User: The target is flavodoxin from Erysipelothrix.

Target sequence: MKAVIVYWTGSGNTQIMADSIQEAIEDMDLECEYYQVSETSAEDVKDADIFFLGSPAMNDENVEEYEFRPFQDDLNPHLSGKKVVMFGSYDWGEAEWMENWKQEMNDVGAQIMDTFVVQWEPNDDQLKEIYDKTQEIMK

Starting binder: QLTPEEERREELVRRLESFQFYVEYELEVFLRRVAEAIERFKSGESEEEFREEVREAVEEFIKRLIKILIKFLKLLL

Structure prediction before any mutation:
């Protein structure tokens, strides 16, 4: 099973979450690719079995629009029947972007395994939960 | 361990830093859109298409900036 992590991060909060996911998978001795979204494309990663997709909540309750949104749109045609986990942080509001993102993933036919959501910077307990849930997903 | 006053101060700082981040992000997006429009015009895009692209970039930037400012004012009031 091939896992890929692709994320966008502004202040670094989403990157901290992505690092916990990568550590969890690597500690299981499983193959994992790790990219900031600017380093890859949908074409390069479309054949993965499970996608860990990360973006903080941005204005308009959506994923980051300049780099991540075009990547997500390009990836969407390849996600039917694929396993996905969405993750990220939010600052303001009630994590509305994640509900919108879940609807989008359902509409494209992806299998949502979980979502990892934190407000502001992740604390150690939250990072441990992300680590543990990632390992459960990858079993 | 923080006192209640120290916790309130940290909360306000986080909100202000978040506000600053969103303003800087939207400015950067706007400037990139304008730079791209300039490059397309230099490469032969019509004047009409260029003006439309710049107008749309300006309008979207103003709209998003106003949303951010309203949220920030609500946090202070």
């Amino acid at each position: 099973m091939k896992a890929v992590i692709v994320y966008w991060t502004g202040s670094g909060n989403t990157q901290i979450m992505a690092d916990s996911i990568q550590e969890a998978i690597e500690d299981m001795d499983l193959e994992c690719e790790y990219y900031q979204v600017s380093e890859t494309s949908a074409e390069d990663v479309k054949d993965a079995d499970i996608f860990f997709l990360g973006s903080p909540a941005m204005n308009d309750e959506n994923v980051e629009e300049y780099e991540f949104r075009p990547f997500q749109d390009d990836l969407n045609p390849h996600l039917s029947g694929k396993k996905v986990v969405m993750f990220g942080s939010y600052d303001w509001g009630e994590a509305e972007w994640m509900e919108n993102w879940k609807q989008e993933m359902n509409d494209v036919g992806a299998q949502i395994m979980d979502t990892f959501v934190v407000q502001w910077e992740p604390n150690d307990d939250q990072l441990k939960e992300i680590y543990d849930k990632t390992q459960e997903i990858m079993k | 361990q923080l006192t209640p006053e120290e916790e309130r101060r940290e909360e306000l700082v986080r909100r202000l830093e978040s506000f600053q981040f969103y303003v800087e992000y939207e400015l950067e997006v706007f400037l990139r859109r304008v730079a791209e429009a300039i490059e397309r015009f230099k490469s032969g895009e019509s004047e009409e298409e260029f003006r439309e692209e710049v107008r749309e970039a300006v309008e979207e930037f103003i709209k998003r900036l106003i949303k951010i400012l309203i949220k920030f004012l609500k946090l202070l009031l």

Structures and binding effects here are all a model's predictions, presumably reasonable guesses but not measurements.

The first mutant combines R14K, R15Y and S18I. What happens?

Advisor: Binder Arg14 rests on target Trp120, Arg15 grazes Trp92, and Ser18 touches both tryptophans and hydrogen-bonds to Asp91 and Trp92. The mutant performs about the same in silico, so the start remains the working design. Ile18 keeps only packing on Asp91 and Trp92, and Lys14 and Tyr15 make little contact. A new salt bridge from binder Lys71 to target Glu61 may help compensate.

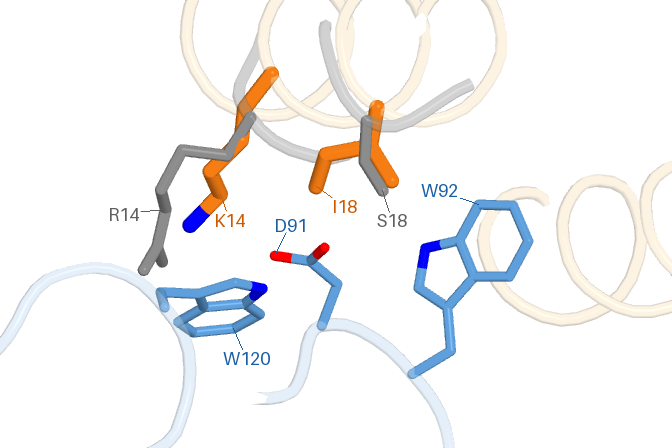
S18I and R14K near target Asp91, Trp92 and Trp120, with old side chains gray, new ones orange and target residues blue. Throughout, dashed lines are the polar contacts of just the one model drawn; the text follows the consensus of the predictions, so the two can differ.

User: What about Y22E, E26K and R32M?

Advisor: Binder Tyr22 hydrogen-bonds to target Ala57's backbone and lies against Met58, Glu26 brushes Asn59, and Arg32 leans on Tyr66. The calculation disfavors this mutant and cannot place it reliably. Glutamate may be repelled by the acidic target, but the edits' effects are inseparable.

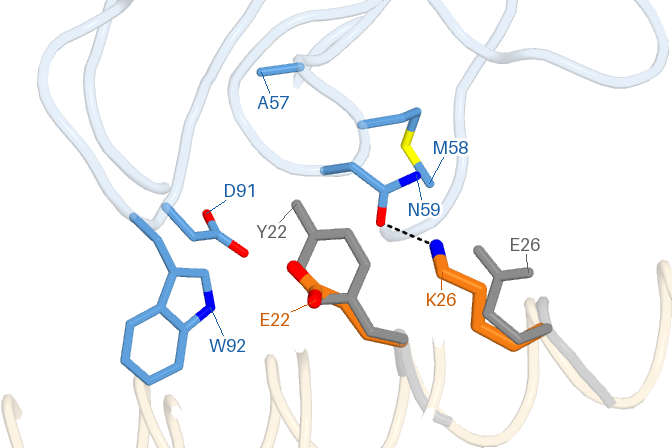
Y22E and E26K with target Ala57, Met58, Asn59, Asp91 and Trp92.

User: And Y22R, replacing that same tyrosine beside target Ala57 and Met58?

Advisor: Predicted binding is essentially unchanged, so tyrosine stays. Arg22 forms a salt bridge with target Asp91, hydrogen-bonds to Asn59 and lies against Trp92, apparently an even trade.

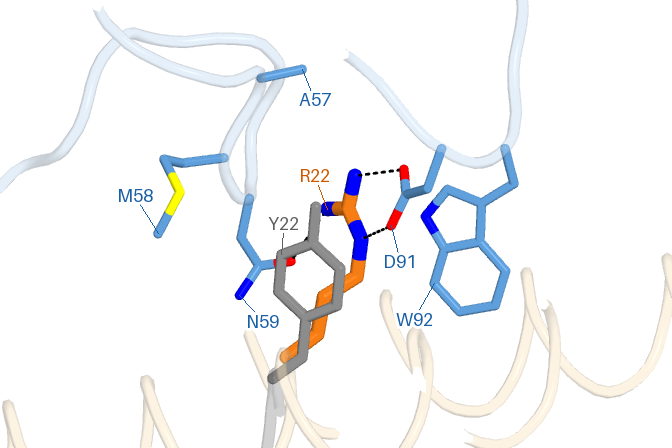
Y22R with target Ala57, Met58, Asn59, Asp91 and Trp92.

User: What does R64E do on the binder's second helix?

Advisor: Arg64 forms salt bridges with target Asp60 and Glu65. The calculation is indifferent to the reversal, which is not kept. Glu64 hydrogen-bonds to target Asn59 instead, suggesting those bridges contribute little.

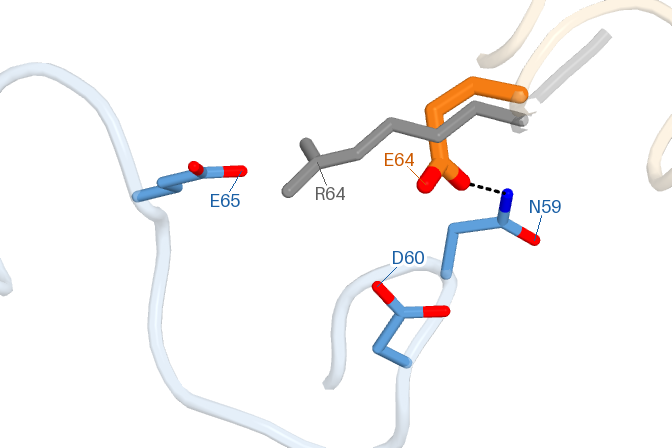
R64E with target Asn59, Asp60 and Glu65.

User: How does I68L fare?

Advisor: Binder Ile68 only skims target Asn59. The mutant ties with the working design in silico and is set aside. Leucine skims Asn59 and Trp92, probably too lightly to matter.

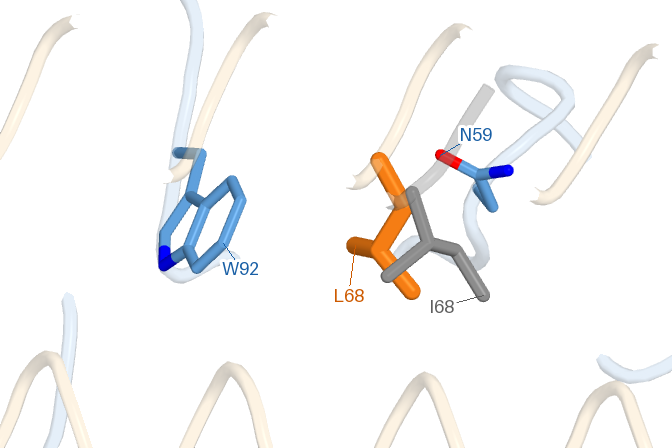
I68L with target Asn59 and Trp92.

User: And I68T, at that same light contact?

Advisor: No real change in stability is predicted, so isoleucine stays. Threonine hydrogen-bonds to target Asn59, perhaps merely replacing bonds to water.

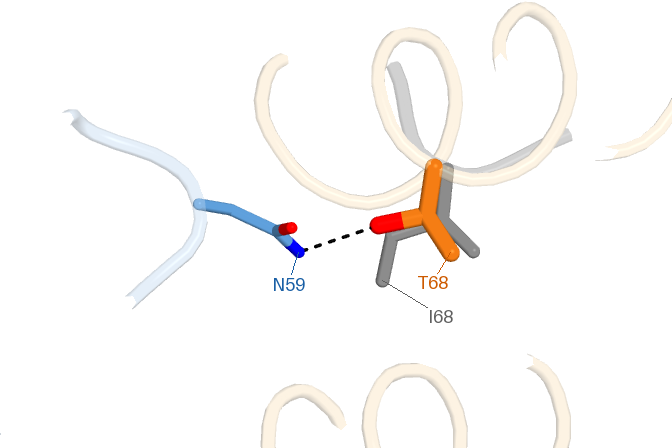
I68T with target Asn59.

User: What about E11L?

Advisor: Binder Glu11, on the first helix, has no lasting target contact. The edit is predicted to stabilize the complex and enters the working design. Leucine makes no lasting contact either, but binder Arg14 gains a salt bridge to target Glu121, Phe19 meets Trp92, and Ile68 settles against Asn59. The effect seems indirect, perhaps from removing negative charge or supporting the helix.

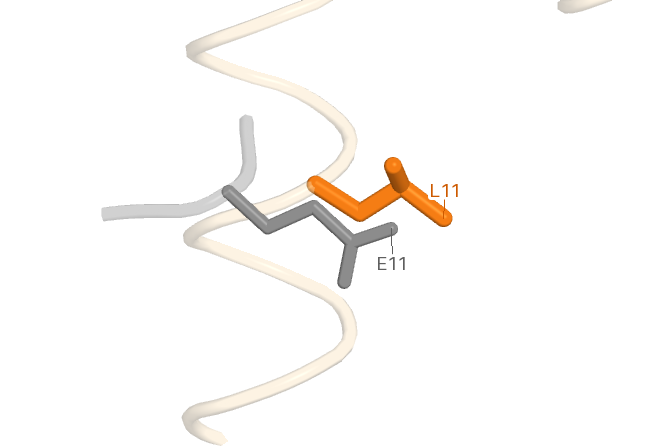
E11L, with no target residue close enough to draw.

User: Next come R14E, R15T and Y22S together.

Advisor: Binder Arg14 holds target Trp120 and Glu121, Arg15 grazes Trp92 and Trp120, and Tyr22 now contacts Ala57, Met58, Asn59 and Trp92. The mutant underperforms badly in silico, with no dependable binding arrangement. Charge reversal near Glu121 and the loss of a large ring are both plausible causes.

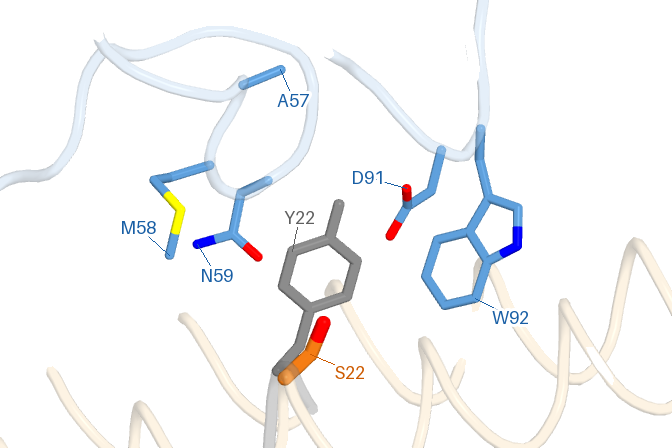
Y22S with target Ala57, Met58, Asn59, Asp91 and Trp92.

User: What about R15Y alone?

Advisor: Binder Arg15 hardly reaches target Trp92 and Trp120. The calculation shows no preference, so arginine stays. Tyrosine does rest on Trp120, but binder Val29 loses target Tyr66, possibly offsetting that gain.

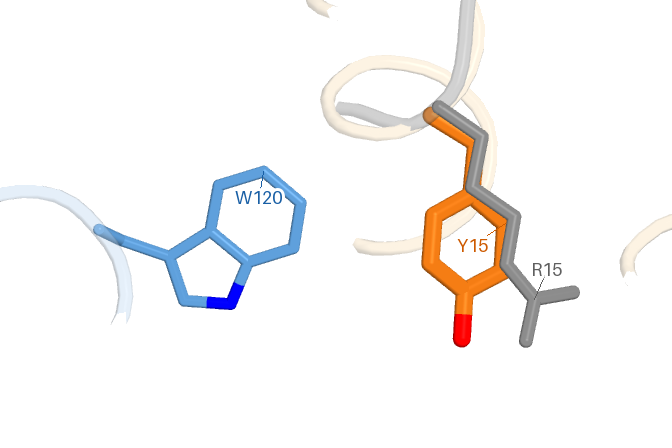
R15Y with target Trp120.

User: And S18I alone?

Advisor: Binder Ser18 hydrogen-bonds to target Asp91 and nestles against Trp92. The edit is predicted to destabilize the complex. Isoleucine, lacking a hydroxyl, loses both contacts and meets Trp120, which binder Arg14 leaves. A small polar residue seems to fit better, although isoleucine was tolerated earlier, before E11L and alongside other edits.

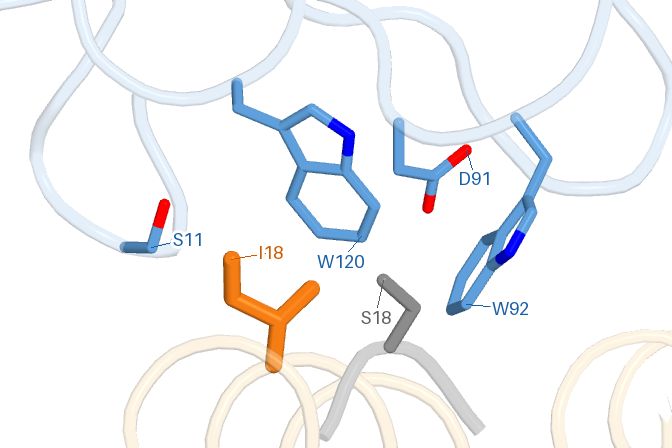
S18I with target Ser11, Asp91, Trp92 and Trp120.

User: What does I68H do?

Advisor: Binder Ile68 now sits against target Asn59. This mutant is disfavored by the calculation. Histidine scarcely reaches Asn59, while binder Ser18 and Phe19 lose packing on target Trp92, and Phe21 on Met58. Since leucine and threonine were tolerated earlier, the ring's shape may be the problem.

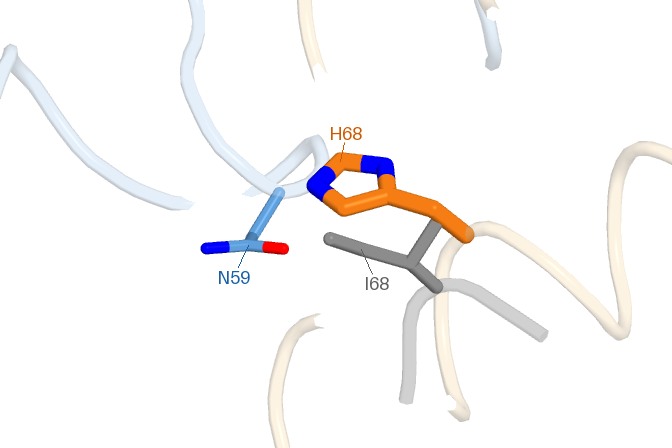
I68H with target Asn59.

User: How about R8K, Y22R and R64Y?

Advisor: Binder Arg8 has no stable contact, Tyr22 lies between target Ala57 to Asn59 and Trp92, and Arg64 pairs with Asp60 and Glu65. The mutant outperforms the working design in silico, and all three edits carry forward. Arg22 bridges to target Asp91, hydrogen-bonds to Asn59 and the Met58 backbone, and touches Trp92. Tyr64 covers Asn59, Asp60 and Glu65, while Lys8 stays clear. Charge pairing and ring packing may complement each other, but no edit earns individual credit, and Y22R alone was neutral earlier.

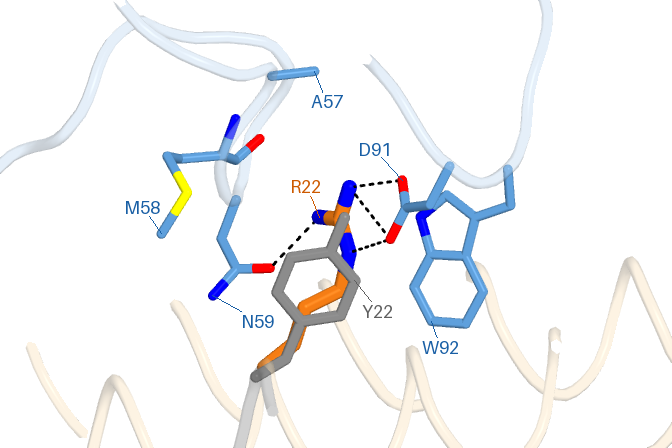
Y22R with target Ala57, Met58, Asn59, Asp91 and Trp92.

User: What happens with R15L, S18D and E36Q?

Advisor: Binder Arg15 brushes target Trp92, Ser18 hydrogen-bonds to Asp91, and Glu36 to Tyr66. The calculation strongly disfavors the mutant and finds no trustworthy placement. An aspartate facing Asp91 could be repulsive, though the other edits may contribute.

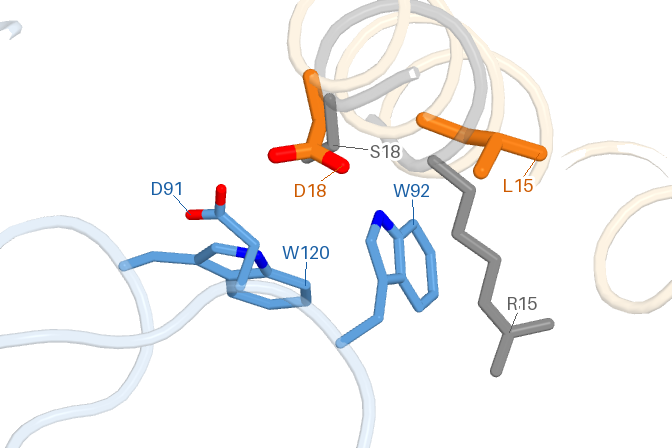
S18D and R15L with target Asp91, Trp92 and Trp120.

User: And E26K by itself?

Advisor: Binder Glu26 hydrogen-bonds to target Asn59 but sits near the like-charged Glu65. The mutant underperforms in silico. Lysine gains a salt bridge with Glu65 but gives up the Asn59 bond, which may be worth more. Binder Tyr64 also loses its packing on target Asp60.

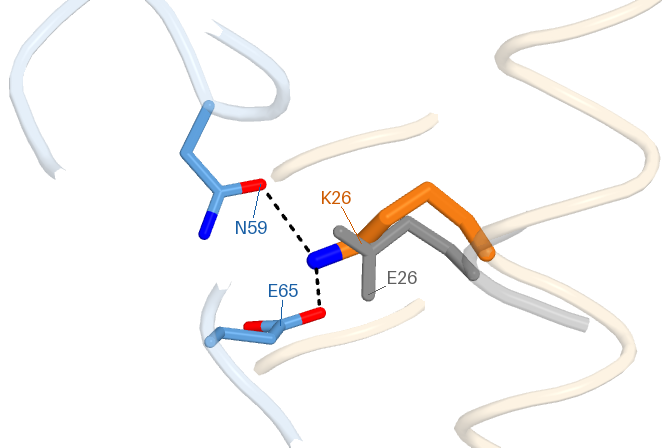
E26K with target Asn59 and Glu65.

User: What about R33Y?

Advisor: Binder Arg33 leans on target Tyr66. Predicted stability hardly moves, so arginine stays. Tyrosine leans on the same ring, suggesting either side chain offers enough surface.

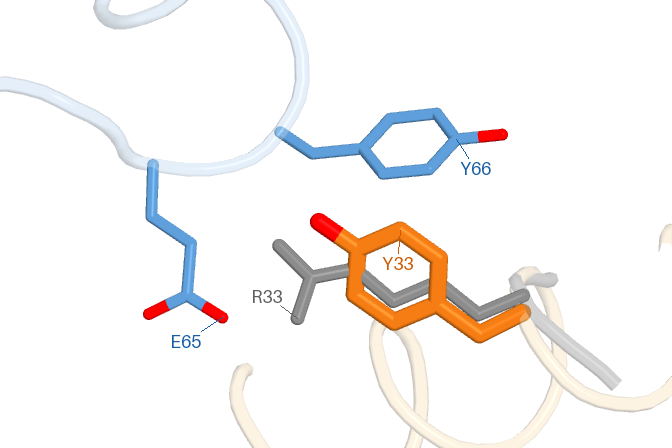
R33Y with target Glu65 and Tyr66.

User: How does E26N fare?

Advisor: Binder Glu26 still bonds to target Asn59, close to Glu65. The calculation favors this edit, and it joins the working design. Asparagine keeps the Asn59 bond without the negative charge, which probably relieves repulsion. Binder Tyr64 also gains a hydrogen bond to target Asp60, and Ile68 reaches Trp92.

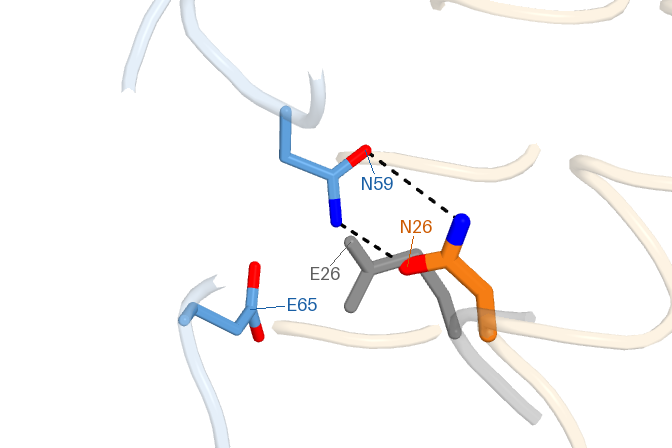
E26N with target Asn59 and Glu65.

User: And V29E?

Advisor: Binder Val29 sits against target Tyr66. The edit is predicted to destabilize the complex greatly, so valine stays. Glutamate still touches the ring, but binder Arg32 and Glu36 lose their hold on it. A charge probably suits this nonpolar contact poorly, especially near target Glu65.

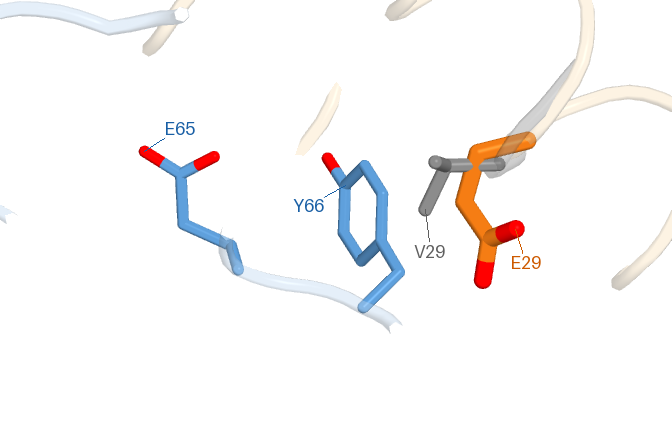
V29E with target Glu65 and Tyr66.

User: Which design comes out best, and what does this target want?

Advisor: The best carries R8K, E11L, Y22R, E26N and R64Y. It far outperforms the start in silico, with a confidently modelled interface.

Final binder: QLTPEEEKRELLVRRLESFQFRVEYNLEVFLRRVAEAIERFKSGESEEEFREEVREAVEEFIKYLIKILIKFLKLLL

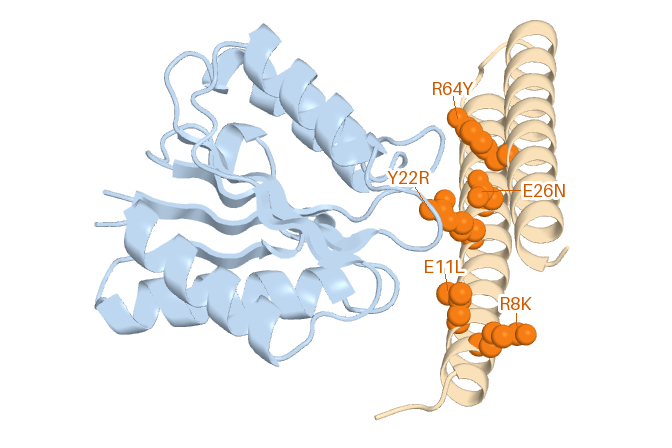
The final complex, with the target pale blue, the binder pale orange and side chains changed from the start as orange spheres.

The predictions favor covering the target's aromatic residues while respecting its acidic loops. Binder Phe21 and Tyr25 cover target Trp8 and Met58, while Phe19, Ile68, Phe72 and Leu75 gather around Trp92. Of these, only position 68 was varied. Binder Val29, Arg32, Arg33 and Glu36 enclose target Tyr66, with a nonpolar residue preferred at 29.

Elsewhere on the binder, the predictions favor a small hydrogen-bond donor at 18 for target Asp91, a neutral amide at 26 for Asn59, and leucine over glutamate at 11. The best design also pairs Arg14 with target Glu121, sets Tyr64 over Asn59 and Asp60, and reaches Asp91 with Arg22, where tyrosine also serves.

They argue against glutamate at 29, lysine at 26, histidine at 68 and isoleucine alone at 18. Acids at 14, 18 or 22 are suspect too, although they appear only in combined mutants. A new salt bridge alone is no assurance of better predicted binding.